Student: The target is ribosomal protein L11 methyltransferase from Desulfosudis oleivorans: MQWLEAGIVFETEDLFAQTAAELVCNIFYDLGLSGVVTEDPVPVSDHGVRGRVIGYLPVDEALEQTRADLEQMASGLSARHPVRCTLEFTPCDDQDWANAWKDHFFVQKIGRNIVVRPTWRDHVPEPGEVVIDLDPGMAFGTGTHPTTAMCLEMVEKHLAPGTAFLDVGTGSGILMIAAQKLGAKTVWGVDNDGVAVKIAAENLERNGIFAGGNACRIMRADLVTGVDRAFDLVTANILSEVIVALADDVGRVVVPGGLLVCSGIIEPKQAMVEAKLTACGFDIIERKTTDLWVCLVARRTP

The starting design is a 72-residue minibinder: MRRRRRERWVEVTISSPGGRVRFRVPEELYREMAREYGLPPPGEEEEEVEFDVPEPFSRGLLFRFLERLRER

Predicted structure:
């Protein structure tokens, strides 16, 4: 889609800078834009600053009228306030921004042997590496969220070949892919979001894994509702409160002595989650924390 | 019956070096895209979400949200 970048460059006194920025933002909001980009003001003299607020206008039938309205409103602002405004218009393509973020994601090694490889990166696997082909989300410059990385580590550590594996809240399907490539015999994933189920299936196929039989299955389900068998290793990378809700029924899908790996837990909620899991027949056998995110490994007591 | 649910809005502020992006979106749209892009979820009682990203991510995210808002 084609857009016109409309920048309002403003110059004003340092003490008026914050007020000027808000007045300029309001021009865009009054034209019905849902959002703006604000650049921090920079000094241009001892007491003067220059800032910029950017709105994005779709290239459509209304564009020329919207440009004219914008110019008139900026001129009016300059007439009523000690602010000089200059307009800048630059054509842009949203594909340029969609692709620019890729430069910040690299091949990432997790645990001992797992490698997450974005589709636009080249990497020749070394012997023993378990490669997961997955395009990361825009998670904070790391490519792989700390909770996902901790869950991958725990799956690598605790999954034995021949394992029956279930991922609750599978999202992208990354843990299913890891379990399959690490030699699980049965790999199931559930999510209550139909979009997530579709994305997971696409990601499995990208990795040469085809769901649809009893050995590999993705299902739309609310937590573990309708899952009618038990598994040796269950993962749940979901919010703390959702783990608490899951705990009431998850014992049914974990074999006696089997493991539940939980993450998505912020550190202040750790004690609450541990207490709930313990009350529901699980012993916490391992804990890991990265950047205030917590991962727990819990064993179902016999 | 579920079609009578009131639409909640969240205000999203994304900070990057040298600036910030600020926009409002329906909460359900935000949750859908947050799963897709690995963004933090809103708190149960919070109508605001704030987080930091590298500069290209902030504008790329804005375009994705603008595109989805127009489709509604």
């Amino acid at each position: 889609m084609q857009w016109l970048e409309a920048g309002i460059v403003f110059e004003t006194e340092d003490l008026f800078a914050q007020t000027a920025a808000e007045l300029v933002c309001n021009i865009f909001y009054d034209l019905g834009l849902s959002g703006v980009v604000t650049e921090d003001p920079v000094p241009v003299s001892d007491h003067g600053v220059r800032g910029r607020v950017i709105g994005y206008l779709p290239v459509d039938e209304a564009l020329e009228q919207t440009r004219a309205d914008l110019e008139q409103m900026a001129s009016g602002l300059s007439a009523r306030h000690p602010v000089r405004c200059t307009l800048e218009f630059t054509p842009c393509d949203d594909q340029d921004w969609a692709n620019a973020w890729k430069d910040h994601f690299f091949v990432q090694k997790i645990g001992r042997n797992i490698v997450v490889r974005p589709t636009w990166r080249d990497h020749v696997p070394e012997p023993g590496e378990v490669v997961i082909d997955l395009d990361p989300g825009m998670a904070f410059g790391t490519g792989t969220h700390p909770t996902t990385a901790m869950c991958l580590e725990m799956v690598e550590k605790h999954l034995a070949p021949g394992t029956a594996f279930l991922d609750v809240g599978t999202g992208s399907g990354i843990l299913m892919i890891a379990a399959q490539k690490l030699g699980a015999k049965t790999v199931w994933g559930v999510d209550n979001d139909g979009v997530a189920v579709k994305i997971a299936a696409e990601n499995l196929e990208r990795n040469g894994i085809f769901a649809g039989g009893n050995a590999c299955r993705i299902m739309r389900a609310d937590l573990v509702t309708g899952v009618d068998r038990a598994f040796d290793l269950v993962t749940a990378n979901i919010l703390s409160e959702v783990i608490v809700a899951l705990a009431d029924d998850v014992g049914r899908v974990v074999v006696p002595g089997g493991l539940l790996v939980c993450s998505g837990i912020i550190e202040p909620k750790q004690a609450m989650v541990e207490a709930k899991l313990t009350a529901c027949g699980f012993d916490i056998i391992e804990r890991k924390t990265t950047d205030l995110w917590v991962c727990l490994v819990a064993r179902r007591t016999p | 019956m579920r079609r009578r649910r009131r639409e909640r809005w969240v205000e999203v502020t994304i900070s990057s070096p040298g600036g910030r992006v600020r926009f409002r979106v329906p909460e359900e749209l935000y949750r859908e895209m947050a799963r897709e892009y690995g963004l933090p979820p809103p708190g149960e009682e919070e109508e605001e979400v704030e987080f930091d990203v590298p500069e290209p991510f902030s504008r790329g995210l804005l375009f994705r949200f603008l595109e989805r808002l127009r489709e509604r």

Where do the two meet?

Tutor: The binder's second strand runs alongside target Ser34 to Asp40, held by backbone hydrogen bonds. Its second helix lies against an aromatic surface made of target Trp3, Tyr56, Trp97 and Trp101, with the acidic Glu39 and Asp94 nearby. Its first helix and the following loop reach target Met138 and Leu239. All structures and outcomes here come from computation, not from experiment. Each variant is compared with the parent, the best design so far.

Student: What does Pro41→Ala do in that binder loop?

Tutor: Predicted binding is about the same, so the parent stays. The proline ring rests against target Leu239, while alanine finds no lasting partner. That contact apparently contributes little.

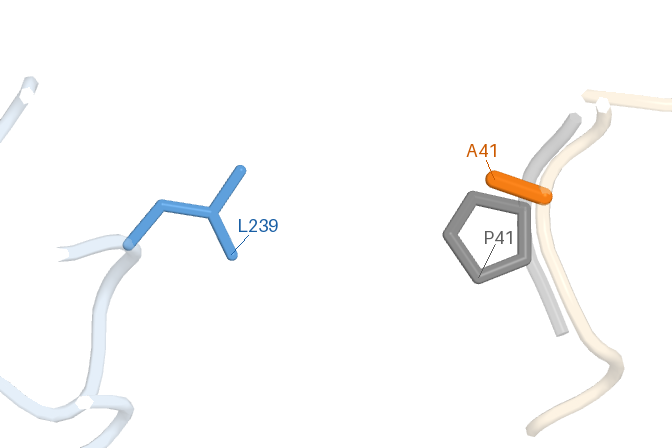
Pro41→Ala near target Leu239, with the old side chain gray, the new one orange and target residues blue. Each close-up shows one of several predicted models, with close polar atoms joined by dashes; the description keeps to bonds found in a majority of the models.

Student: And reversing a charge in the first helix, with Arg35→Glu?

Tutor: It leaves predicted binding essentially unchanged and is not kept. Arginine only grazes target Asp191 and Asn192, and glutamate makes no consistent contact, so neither charge seems to matter much.

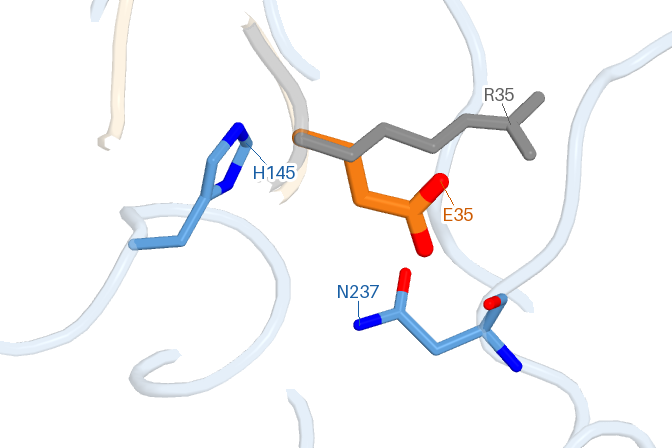
Arg35→Glu near target His145 and Asn237, with the old binder overlaid on the new pose.

Student: What about Phe63→Tyr in the second helix?

Tutor: Predicted binding is weaker, and the mutation is dropped. Phenylalanine nestles among target Trp3, Tyr56, Asp94 and Trp97, whereas tyrosine retains only Trp97. The added hydroxyl needs room and a hydrogen-bond partner, and this spot may not supply them. New contacts elsewhere, including binder Leu66 against target Tyr56, do not make up the difference.

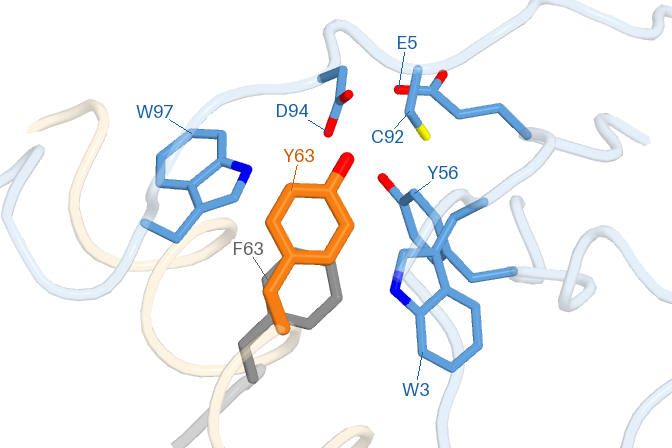
Phe63→Tyr among target Trp3, Tyr56, Asp94 and Trp97.

Student: How do Arg59→Gln and Leu69→Arg fare together in that helix?

Tutor: This variant has far weaker predicted binding and is discarded. In the parent, Arg59 forms a salt bridge with target Glu39 and leans on target Trp97, while Leu69 just brushes target Ser34. The variant cannot be placed reliably on the target, so its contacts are unknown. Losing the salt bridge could hurt, as could putting a charge in place of leucine, but the effects cannot be separated.

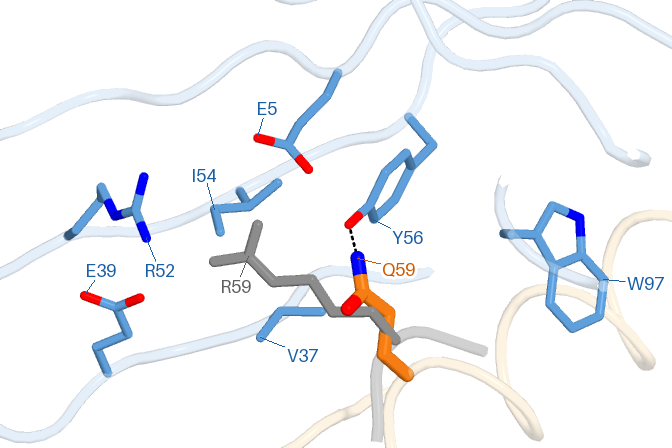
Arg59→Gln with target Val37, Glu39, Tyr56 and Trp97.

Student: What happens with Phe63→Leu?

Tutor: Predicted binding is stronger, and this becomes the parent. Leucine keeps the contacts with target Trp3 and Tyr56, and trades Asp94 and Trp97 for Cys92. Taken with the tyrosine result, this suggests that a smaller, branched hydrophobic side chain fits here better than either ring. An aromatic surface does not always need an aromatic partner.

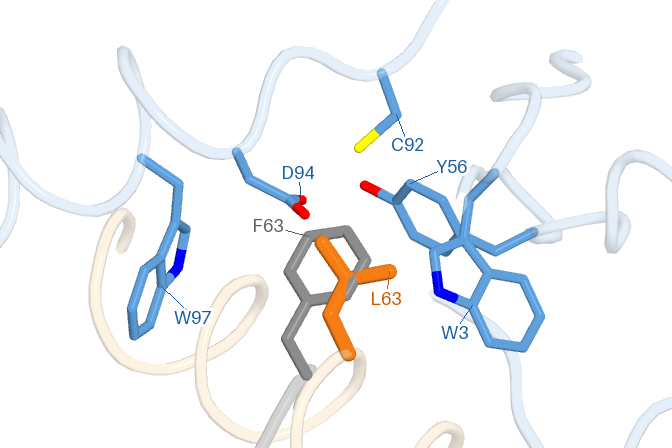
Phe63→Leu among target Trp3, Tyr56, Cys92, Asp94 and Trp97.

Student: And Val21→Met, in the binder's second strand?

Tutor: Binding is predicted to be far weaker, so valine stays. Both side chains sit against target Val37, but binder Leu63 loses target Cys92, and binder Arg70 loses target Trp3. Valine is compact and favors strands. The longer, more flexible methionine may disturb how the strand and helix settle together on the target.

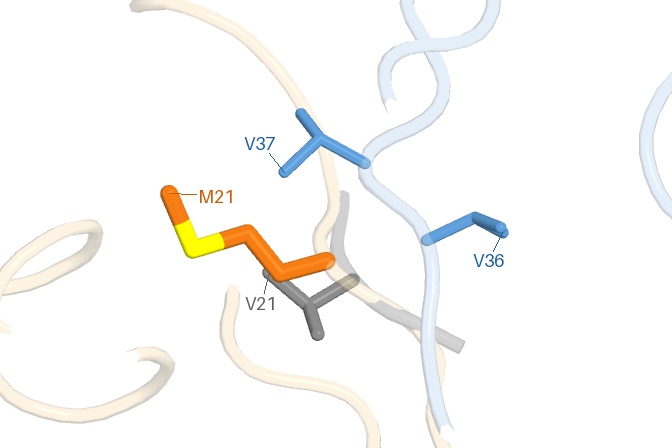
Val21→Met beside target Val36 and Val37.

Student: What of its neighbor, with Arg22→Lys?

Tutor: There is no real change in predicted binding, and the parent stands. Either residue hydrogen-bonds to target Val36 through the backbone, which needs no particular side chain. The starting design's salt bridge from binder Arg22 to target Glu22 is already absent in this parent.

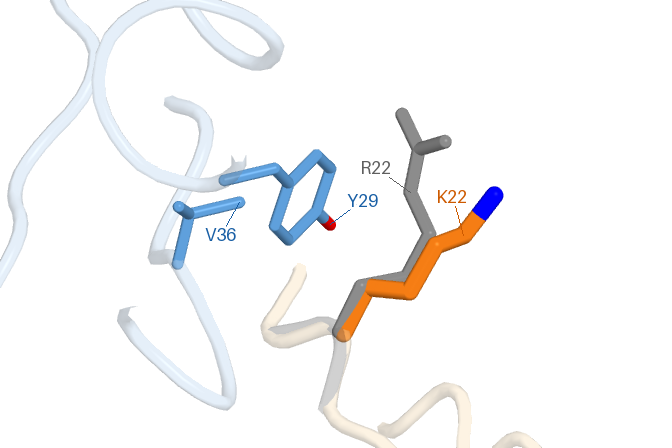
Arg22→Lys near target Tyr29 and Val36, with the old binder overlaid on the new pose.

Student: Suppose Gly19→Leu and Arg22→Gln come together on that strand.

Tutor: The pair gives stronger predicted binding, and both are carried forward. Glycine hardly reaches the target, while leucine lies against target Val37 and Glu39. Glutamine preserves the backbone bond to target Val36. The gain comes even though binder Tyr37 loses its backbone bond to target Met138, binder Leu61 leaves that methionine, and binder Leu63 leaves target Cys92. Extra surface buried by Leu19 is a plausible cause, but neither mutation is tested alone.

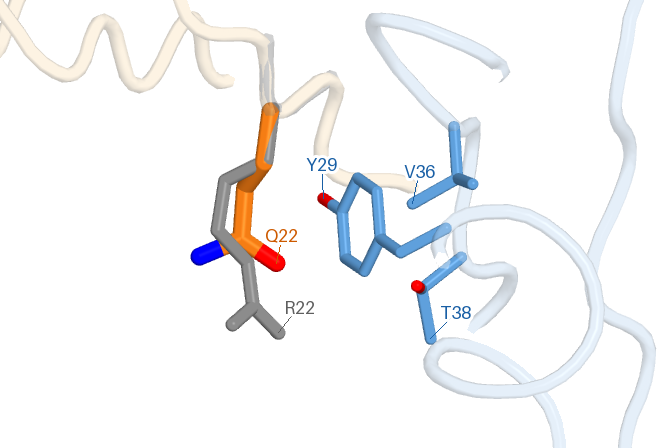
Arg22→Gln near target Tyr29, Val36 and Thr38, with the old binder overlaid on the new pose.

Student: What does Arg35→Glu do in this parent?

Tutor: Again predicted binding holds level, and arginine remains. Neither residue engages the target steadily. Binder Arg64 picks up a contact with target Trp97, without evident benefit.

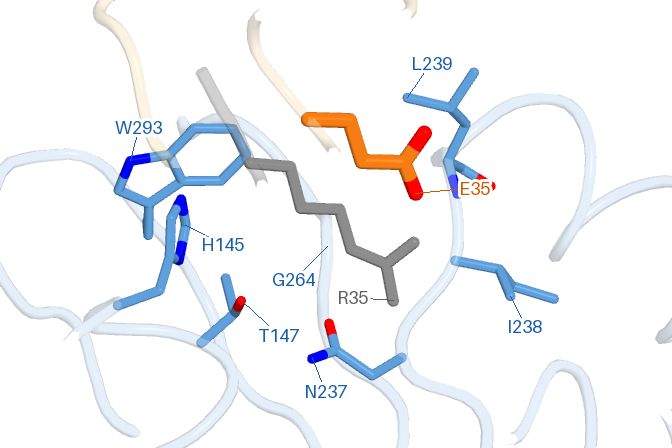
Arg35→Glu with target His145, Asn237, Leu239 and Trp293.

Student: How about Phe23→Val in the second strand, with Glu67→Arg in the second helix?

Tutor: Predicted binding comes out stronger, making this the parent. Phenylalanine only skims target Ser34 and Gly35, while valine fits snugly against both, and binder Leu62 now reaches Gly35 too. Binder Glu67 touches target Met1 and Trp3 but puts a negative charge near target Asp94. Arginine gives up Trp3, keeps Met1 and forms a salt bridge with Asp94. Turning repulsion into attraction probably helps, as may the closer strand fit, though their shares are unknown.

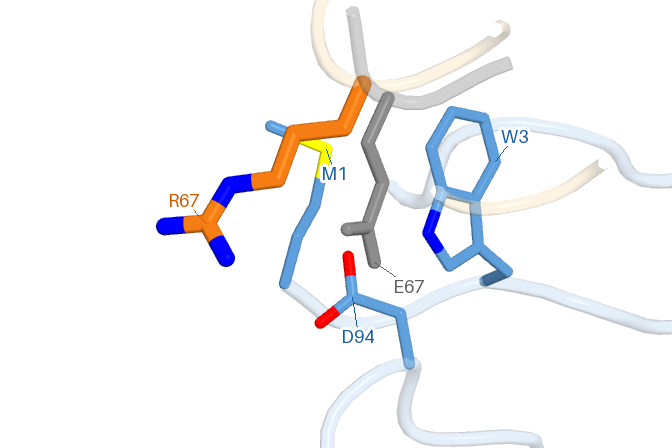
Glu67→Arg with target Met1, Trp3 and Asp94.

Student: And Arg24→Lys in the second strand, with Glu36→Gln in the first helix?

Tutor: They make little difference to predicted binding and are not adopted. Lysine keeps arginine's backbone bond to target Ser34, and glutamine gives up only faint contacts with target Met138 and Ala139. Binder Pro41 also loses target Ile266 and Trp293, at no apparent cost.

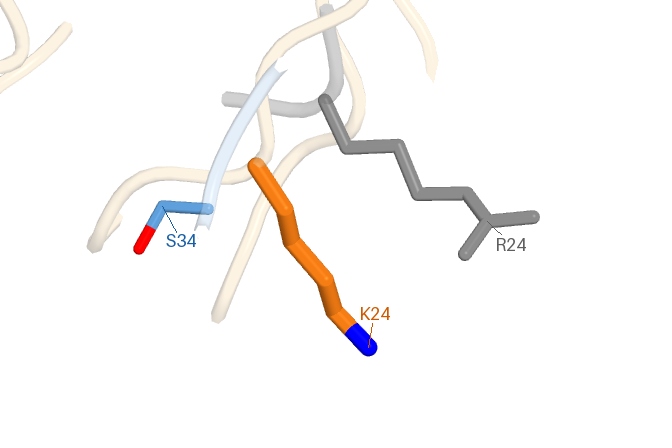
Arg24→Lys beside target Ser34.

Student: What follows from Arg59→Glu with Arg64→Lys, in the second helix?

Tutor: Weaker predicted binding, so both arginines stay. In this parent, Arg59 sits loosely near target Val37, Glu39, Tyr56 and Trp97. Glutamate presses closer to Val37 and Trp97, but its charge may be unwelcome near Glu39. Lysine largely loses the hold that binder Arg64 has on target Met138. The binder also shifts, its Tyr37 leaving target Phe140 and its Pro41 leaving target Ile266 and Trp293. Either mutation, or both, could be responsible.

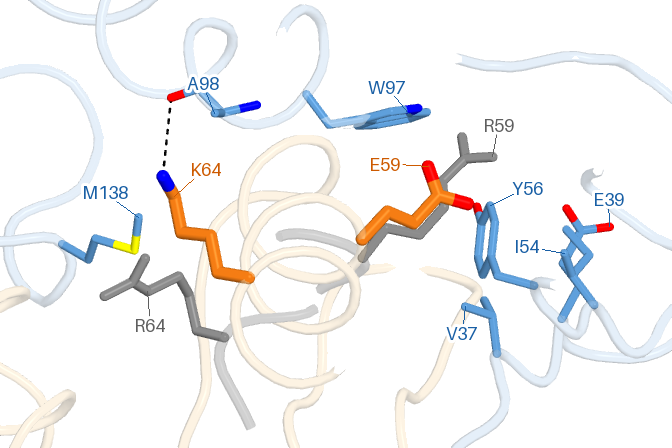
Arg59→Glu and Arg64→Lys with target Val37, Glu39, Trp97 and Met138.

Student: What about Gln22→His, with Pro56→Glu in the loop before the second helix?

Tutor: Predicted binding is much like the parent's, so neither is kept. Histidine maintains the backbone bond to target Val36, and glutamate touches target His104 as proline does. Binder Arg59 gains a salt bridge with target Glu5, while binder Val23 loses target Ser34. Both mutated positions seem tolerant, perhaps because their own contacts survive.

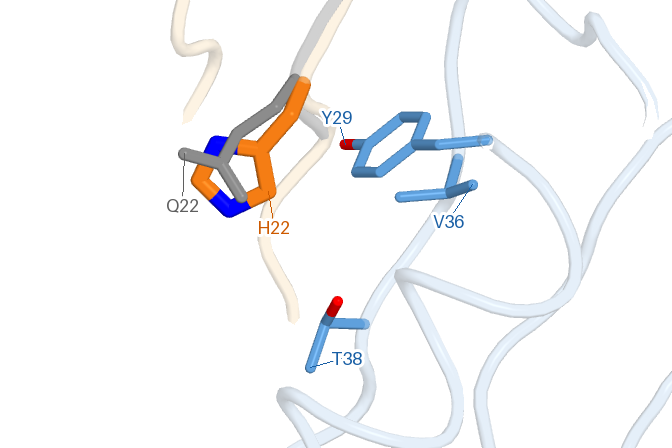
Gln22→His near target Tyr29, Val36 and Thr38, with the old binder overlaid on the new pose.

Student: And Arg3→Gly near the binder's N-terminus, with Gly60→Tyr in the second helix?

Tutor: Predicted binding scarcely moves, and the parent is retained. Binder position 3 has no stable contact either way. At position 60, glycine merely grazes target Trp97, while tyrosine lies against both Trp97 and Met138. Target Phe140 exchanges binder Tyr37 for Val53, and binder Pro41 loses target Ile266. Gains and losses may cancel, though the contacts do not settle that.

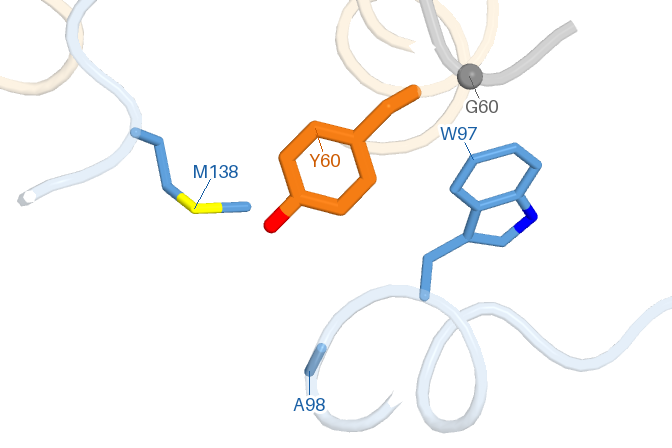
Gly60→Tyr with target Trp97, Ala98 and Met138.

Student: Which design is best overall?

Tutor: The one carrying Gly19→Leu, Arg22→Gln, Phe23→Val, Phe63→Leu and Glu67→Arg. Its predicted binding is far stronger than the starting design's, and its interface is modelled with confidence. Its sequence is: MRRRRRERWVEVTISSPGLRVQVRVPEELYREMAREYGLPPPGEEEEEVEFDVPEPFSRGLLLRFLRRLRER

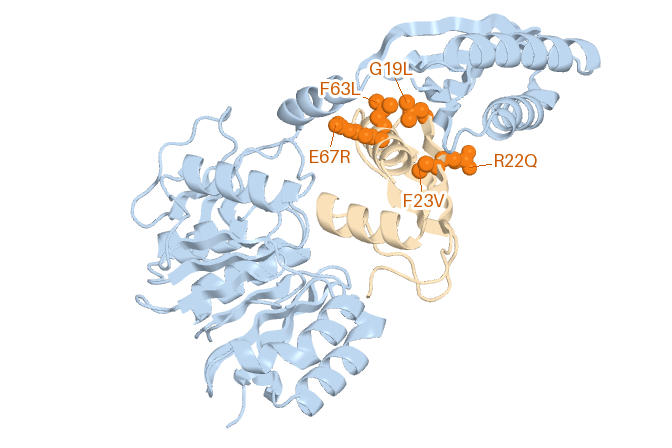
The final complex, with the target pale blue, the binder pale orange and side chains that differ from the start as orange spheres.

Student: So what does this target want from a binder?

Tutor: The predictions favor a strand whose backbone pairs with target Ser34, Val36 and Thr38. In the best design, binder Leu19 and Val21 cover target Val37, and binder Val23 meets target Gly35, while binder positions 22 and 24 appear to accept other polar residues.

On the second helix, they favor hydrophobic side chains against the aromatic surface: binder Leu63 and Leu66 on target Trp3 and Tyr56, and binder Phe57 on target Trp101. Arginines complement the nearby acids, with binder Arg67 pairing with target Asp94 and binder Arg70 with target Asp60.

They argue against methionine at binder position 21 and tyrosine at 63. Less certainly, since those mutations come in pairs, they disfavor an acid facing target Asp94 and the replacement of binder Arg59.